Fitting a nanobody to the ribonuclease P protein component

The site on this target, the ribonuclease P protein component from sulfur-oxidizing symbionts, posed a mixed chemical problem. Aromatic and aliphatic side chains from a helix and neighboring strands lay beside loops rich in lysine. A binder had to cover the greasy surface while accommodating the charged and polar groups around it.

Target sequence: MIIKPFRRTQRLLTAADYQRVFKKPLRSVDSSFMVLARKNSGGCARLGLAIAKKQLKRAVDRNRVKRVIRESFRQQAELLQGYDFVVLARRDTQQHNNDKLTASLERHWRKLTQPASNQPDKTNTDHQRS

Starting nanobody: QLQLVESGGGLVQPGGSLRLSCEASGFTVDEYVMYWYRQAPGKQRELVAFILPNDFTLYADSVKGRFTISRDNAKNTVYLQMNSLRPEDTAIYYCAKSSGPSNDAGLYWGKGTPVTVSS

Predicted structure:
């Protein structure tokens, strides 16, 4: 398997990058993760991690979870084009093994990138007009 | 009935410290993304820091290592601890709350608290 790098162009780097996703996110949640997504300008997929030290106190757990997320993202990068993502750890994230975490991420990627034909309408109507 | 009330601003010398408070009413601060923004005279309002419901925090590069955002859920209050203040940190500081997914009209803003850093 060719190793796909996780380059700076594939990362949300600044607080402003994260805030843009939070403003009007598509959302998918289970016990392993909350994943937020927002369309970007058609560029490569970008990923931000929100793994709080307070929730995952041990560095080994945080590093494991980050590695699982980044690896899943890299394997799916072509499917994920056109979207920015933020992946949030939840209270139970560290209790799940790598297979469960990976399965969760794959479900979230598919849900957030599929056409909206069968999804409940979860997007807000924009109040701003201009 | 939503309200964000900032306090703790004032005049401080370079290298000094201030702690800003943002007391919220009408909602619980641990259910939303909470922000600090600032606006210097003649400039656009800029993001300083945020805290997520899961306690993840992130900072603008200009304040990283000097400022700390935190939350006290029992007091329904968000804080900004500002250390090693510089004249460039002079601004009106605003607390802000994210909208929920179903009624997004942008951010809900407090009234602001002024901070002046000068010798």
């Amino acid at each position: 398997m060719i190793i796909k790098p996780f380059r700076r162009t594939q990362r949300l780097l600044t607080a402003a990058d994260y805030q843009r996703v939070f403003k009007k996110p598509l959302r998918s949640v289970d016990s392993s993760f909350m994943v937020l997504a927002r369309k970007n300008s058609g560029g490569c997929a970008r990923l931000g991690l929100a793994i709080a030290k307070k929730q995952l106190k041990r560095a080994v757990d945080r590093n494991r979870v980050k590695r699982v997320i980044r690896e899943s993202f890299r394997q799916q990068a072509e499917l994920l084009q056109g979207y920015d993502f933020v992946v949030l750890a939840r209270r139970d994230t560290q209790q799940h093994n790598n297979d469960k975490l990976t399965a969760s991420l794959e479900r979230h990627w598919r849900k957030l990138t599929q056409p909206a034909s069968n999804q409940p309408d979860k997007t807000n109507t924009d109040h701003q007009r201009s | 009935q939503l309200q964000l009330v900032e306090s703790g601003g004032g005049l401080v010398q370079p290298g000094g410290s201030l702690r800003l408070s943002c007391e919220a009413s009408g909602f619980t601060v641990d259910e939303y993304v909470m922000y600090w923004y600032r606006q210097a005279p003649g400039k656009q309002r800029e993001l300083v820091a945020f805290i997520l419901p899961n306690d993840f925090t992130l900072y603008a590069d200009s304040v990283k290592g000097r400022f700390t955002i935190s939350r006290d859920n029992a007091k329904n209050t968000v804080y900004l601890q500002m250390n090693s203040l510089r004249p460039e940190d002079t601004a009106i500081y605003y607390c802000a709350k994210s909208s929920g997914p179903s009624n997004d009209a942008g951010l809900y803003w407090g009234k602001g608290t002024p901070v002046t850093v000068s010798s």

Every structure and binding outcome here was predicted by computation, and none was measured. Residues are numbered sequentially along each chain, not by an antibody scheme. Each round altered the incumbent, the best nanobody so far, mostly in its binding loops, the CDRs.

1. The first round changed binder tyrosine 35 to phenylalanine, asparagine 54 to tryptophan and aspartate 55 to glutamate. Tyr35 had rested on target Gln19, Asn54 had hydrogen-bonded to target Gln55 and the backbone of Ala50 and Ala89, and Asp55 had formed a salt bridge with target Lys54. Predicted affinity held level, and the incumbent stayed. In a shifted pose, Trp54 lay against target Phe33, Met34 and Leu88 through Arg90, while the other two new residues made only glancing contact. The added packing, and a new salt bridge from binder Asp104 to target Lys24, may have offset the lost bonds.

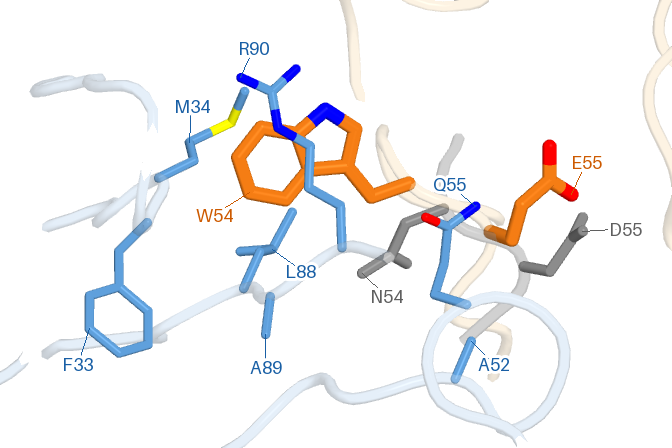
Asparagine 54 to tryptophan and aspartate 55 to glutamate near target Met34, Gln55 and Leu88, with old side chains gray, new ones orange and target residues blue. Dashes in these pictures mark polar contacts in a single prediction; the text goes by what most predictions agree on, which may be fewer bonds.

2. Changing phenylalanine 50 to tyrosine added a hydroxyl to a CDR2 ring seated against target Ala15, Tyr18 and Phe22. Predicted affinity fell. The pose moved, and Tyr50 hydrogen-bonded to the Ala15 backbone but kept only Phe22 as a packing partner, while binder Asn54 lost its bond to target Gln55. Accommodating the hydroxyl probably cost more than its bond returned.

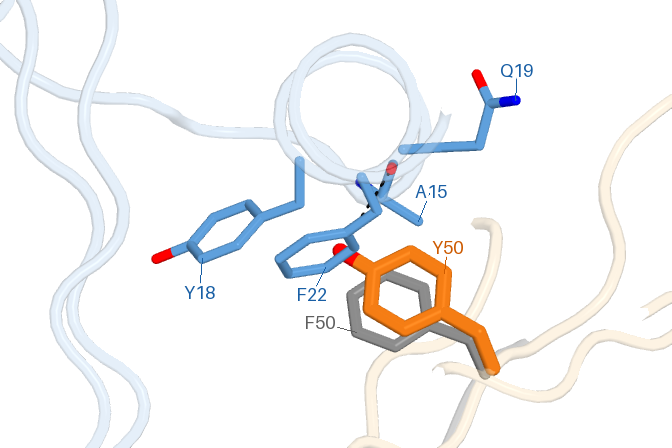
Phenylalanine 50 to tyrosine, beside target Ala15, Tyr18 and Phe22.

3. Next came phenylalanine 56 to methionine, removing a CDR2 ring nestled among target Tyr18, Leu49, Ala50 and Ile51. This was predicted to impair binding severely. No reliable pose emerged, but a flexible chain may have been a poor substitute for a flat, rigid ring.

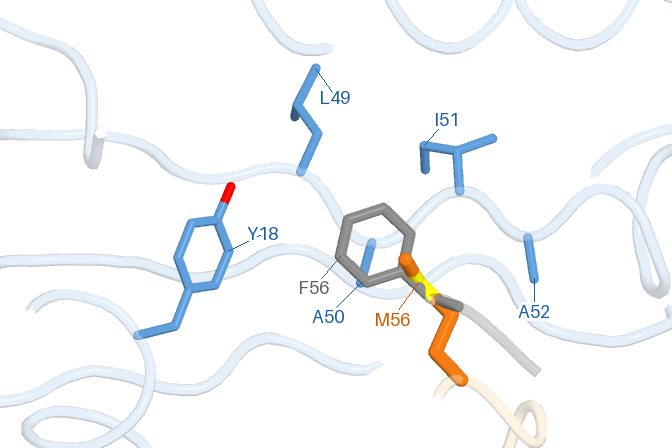
Phenylalanine 56 to methionine, with target Tyr18, Leu49 and Ala50.

4. This round combined leucine 52 to aspartate, phenylalanine 56 to leucine and asparagine 103 to aspartate. Leu52 had touched target Phe22 and Leu88, Phe56 had occupied its niche by target Tyr18, and Asn103 in CDR3 had lacked a steady partner. The predicted effect was strongly negative. The nanobody could not be placed with confidence. Putting charge against a greasy surface and losing the ring were both plausible causes.

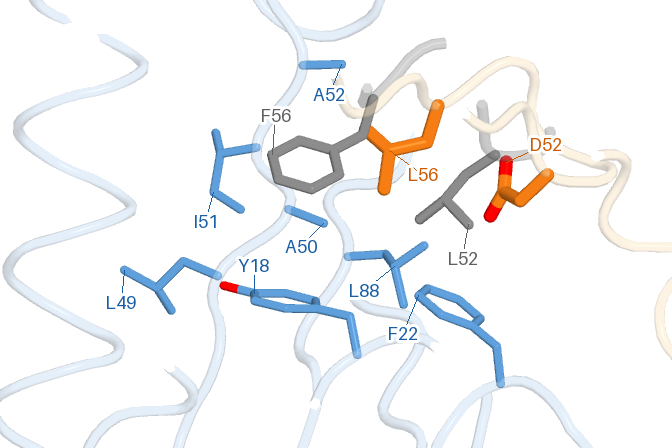
Leucine 52 to aspartate and phenylalanine 56 to leucine, with target Tyr18, Phe22 and Leu88.

5. Asparagine 54 to aspartate came with asparagine 103 to glycine and aspartate 104 to serine. Asn54 had supplied hydrogen bonds, whereas of the CDR3 pair only Asp104 had grazed the target, at Lys23 and Lys24. Predicted affinity fell steeply, again without a trustworthy pose. Aspartate cannot donate hydrogen bonds as asparagine does, and glycine loosens loops, but neither effect was isolated.

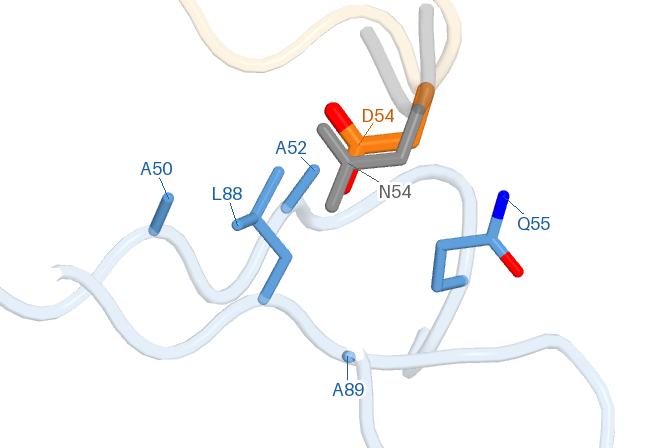
Asparagine 54 to aspartate, with target Ala50, Gln55 and Ala89.

6. Leucine 58 to methionine altered a CDR2 residue leaning on target Ala15 and Tyr18. The change was predicted to stabilize the complex greatly, and this design became the incumbent. Met58 kept both partners and also reached target Thr14, suggesting that a longer, unbranched chain fitted the end of the helix better.

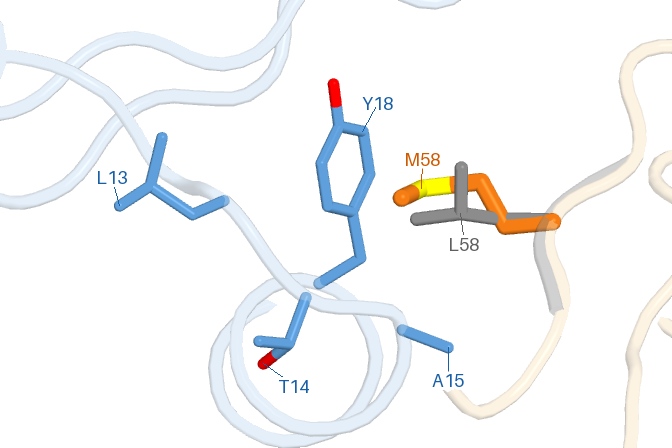
Leucine 58 to methionine, beside target Thr14, Ala15 and Tyr18.

7. Glycine 100 to aspartate put a charge at a CDR3 position with no lasting target contact. The predicted effect was neutral, and the change was dropped. Asp100 found no partner either, which probably explained the result, although binder Asn54 lost its bond to target Gln55.

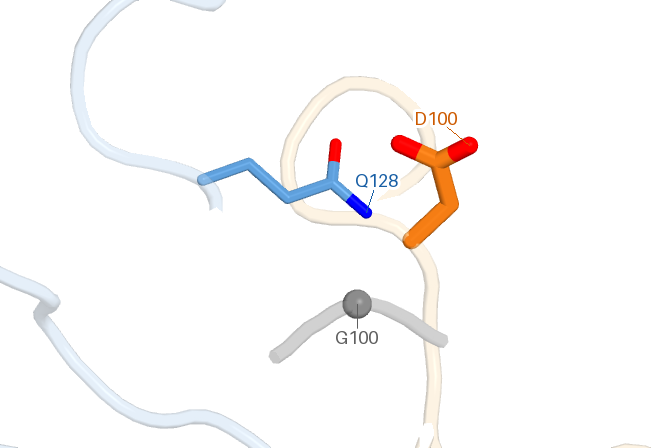
Glycine 100 to aspartate, with target Gln128 and the old binder laid onto the new pose.

8. Aspartate 55 to leucine, phenylalanine 56 to tryptophan and asparagine 103 to valine were tried together. In the incumbent, Asp55 lay against target Lys54, Phe56 met target Tyr18, Leu49 and Ala50, and Asn103 skimmed target Phe22 through Lys24. The variant was far inferior by the score. Leu55 retained Lys54, Trp56 traded Leu49 for target Ile51 and Ala52, and Val103 had no steady contact. This round alone could not assign the blame.

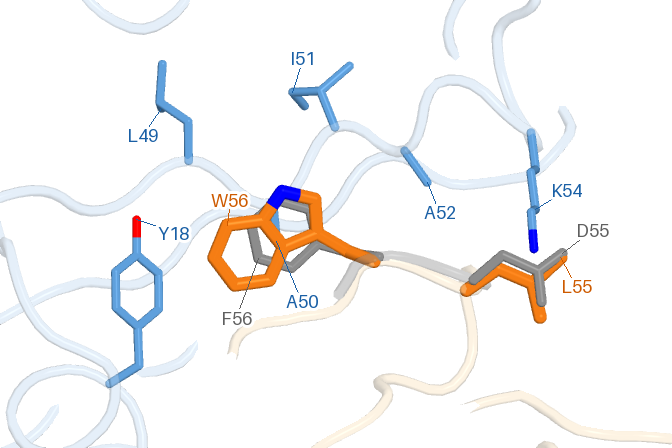
Aspartate 55 to leucine and phenylalanine 56 to tryptophan, near target Tyr18, Ala50 and Lys54.

9. Phenylalanine 56 to tryptophan was then made alone, enlarging the ring that met target Tyr18, Leu49 and Ala50. Predicted affinity fell sharply. Trp56 kept those partners and added target Ile51 and Ala52, but binder Asn54 lost its bond to the target's Ala89 backbone. The bulkier ring may have strained the fit of CDR2 despite touching more, and could have accounted for the previous result too.

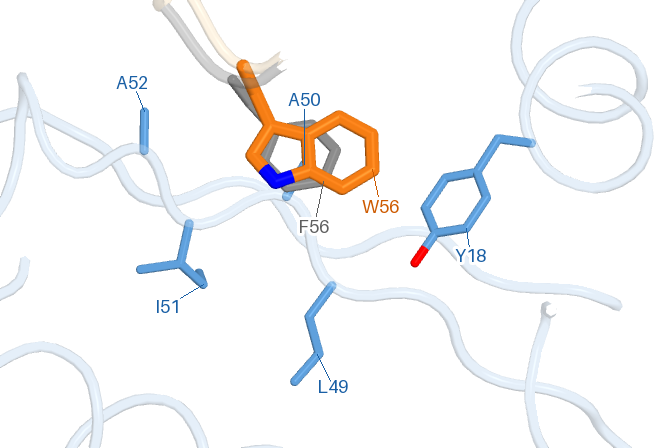
Phenylalanine 56 to tryptophan, with target Tyr18 and Leu49 through Ala52.

10. Serine 102 to tyrosine replaced a small CDR3 residue that had no consistent partner. It was predicted to improve binding and joined Met58 in the incumbent. Tyr102 covered Met34, Leu36 and Leu88 on the target's strands. Burying that hydrophobic patch apparently outweighed two losses: binder Leu52 left Leu88, and binder Asn54 gave up its bond to target Ala89.

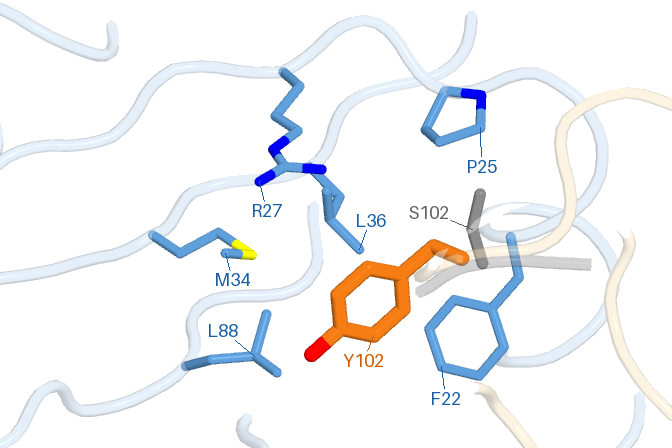
Serine 102 to tyrosine, beside target Met34, Leu36 and Leu88.

11. Asparagine 103 to isoleucine removed an amide that had brushed target Phe22 through Pro25. The change was predicted to destabilize the complex. Ile103 settled against Pro25, so the contacts offered no clear explanation.

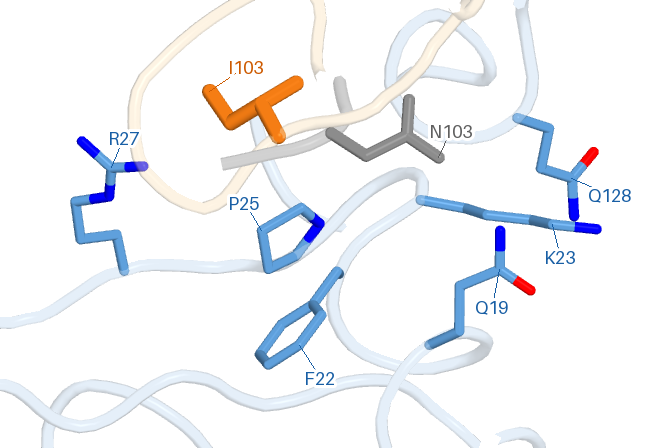
Asparagine 103 to isoleucine, near target Phe22, Lys23 and Pro25.

12. Phenylalanine 56 to leucine, now on its own, shrank the side chain facing target Tyr18, Leu49 and Ala50. The predicted effect was negative. Leu56 held only Ala50, and binder Met58 slipped off target Thr14, though binder Asn54 gained contact with target Ala52. Leucine seemed too small to fill the space.

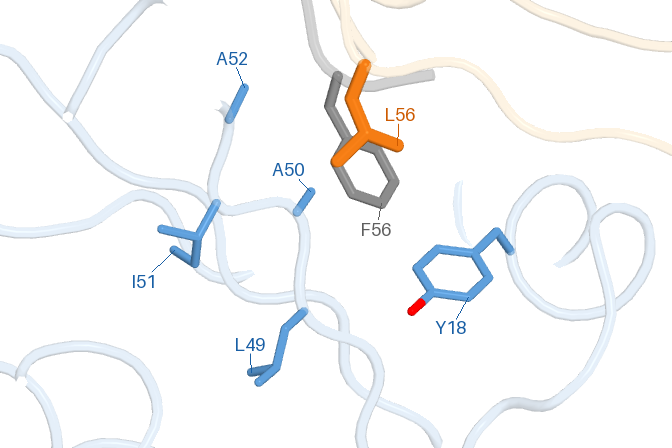
Phenylalanine 56 to leucine, with target Tyr18, Leu49 and Ala50.

13. Alanine 105 to glutamate lengthened a CDR3 residue that had just reached target Lys23. Predicted affinity was essentially unchanged, so alanine stayed. Glu105 formed a salt bridge with target Lys24, but exposed ion pairs often gain little over contact with water, which may have been the case here.

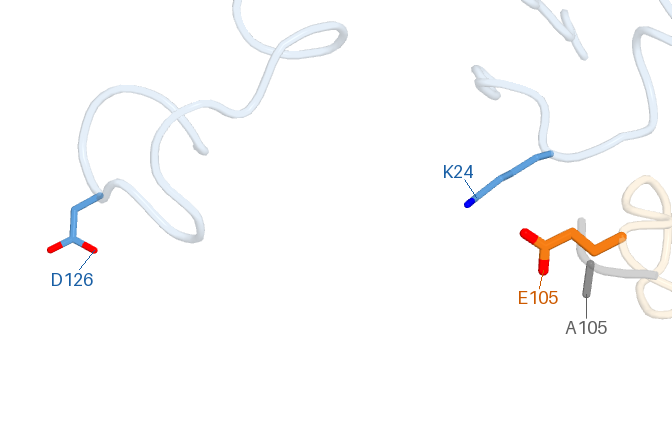
Alanine 105 to glutamate, with target Lys24 and Asp126.

14. Leucine 52 to methionine accompanied tyrosine 59 to leucine and tyrosine 102 to leucine. Leu52 had pressed on target Phe22, Tyr59 had grazed target Ala15, and Tyr102 had covered the strand patch. The variant was about equal by the score and was not kept. Met52 added target Ala50 and Leu88, Leu59 remained peripheral, and Leu102 retained only target Met34. Gains and losses may have cancelled.

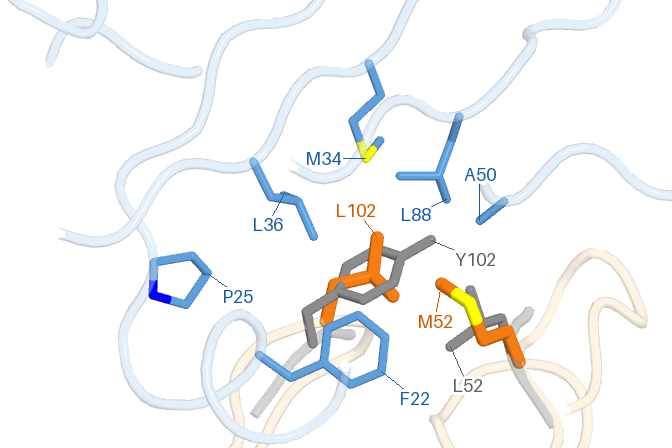
Leucine 52 to methionine and tyrosine 102 to leucine, near target Phe22, Met34 and Leu88.

15. This round changed aspartate 55 to glycine, aspartate 104 to serine and alanine 105 to aspartate. Asp55 had rested on target Lys54, Asp104 had lightly touched target Phe22 and Lys23, and Ala105 had brushed Lys23. Predicted affinity rose, and all three changes were kept. Gly55 only skimmed target Ala52, but Ser104 lay against Phe22 with a hydrogen bond between their backbones. Asp105 formed a salt bridge with target Lys24, whose backbone now bonded to binder Asn103. CDR3 probably fitted this target loop more closely, though no single change could take the credit.

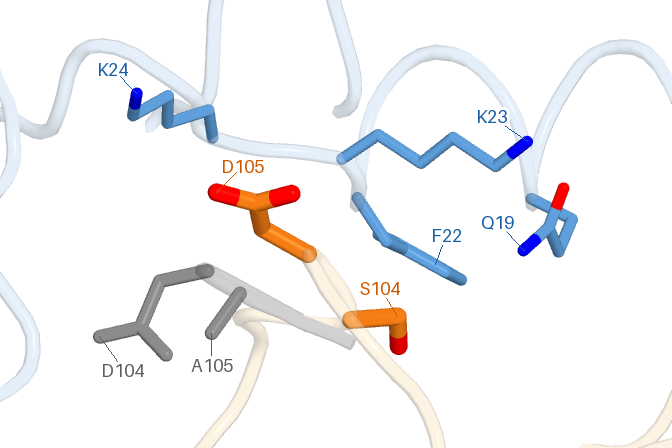
Aspartate 104 to serine and alanine 105 to aspartate, near target Phe22 and Lys24, with the old binder laid onto the new pose.

The best design in the series therefore carried Gly55, Met58, Tyr102, Ser104 and Asp105. It was far superior to the start by the score, with a confidently predicted interface.

Its sequence: QLQLVESGGGLVQPGGSLRLSCEASGFTVDEYVMYWYRQAPGKQRELVAFILPNGFTMYADSVKGRFTISRDNAKNTVYLQMNSLRPEDTAIYYCAKSSGPYNSDGLYWGKGTPVTVSS

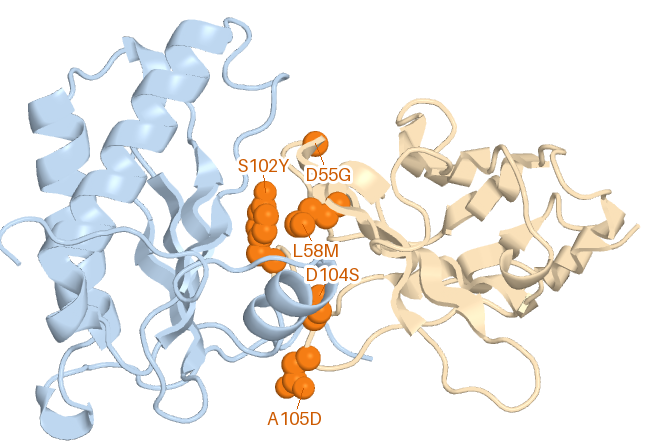
The whole final complex, with the target pale blue, the binder pale orange and side chains that differ from the start as orange spheres.

The predictions favored a hydrophobic core built on CDR2. Binder Phe50, Leu52, Phe56 and Met58 covered the target helix around Ala15, Tyr18 and Phe22, with binder Tyr35 and Leu47 alongside on target Gln19. Methionine was preferred to leucine at 58, and phenylalanine at 56 outranked methionine, leucine and tryptophan. In CDR3, tyrosine at 102 extended the coverage to target Met34, Leu36 and Leu88.

Around that core, the favored design used polar residues: Asn54 bonded to target Ala50 and Gln55, and Asn103, Ser104 and Asp105 ran along target Phe22 through Pro25. An added salt bridge alone brought no predicted gain. The predictions argued against a hydroxyl on the binder's ring at 50, isoleucine at 103 and, most consistently, replacing Phe56.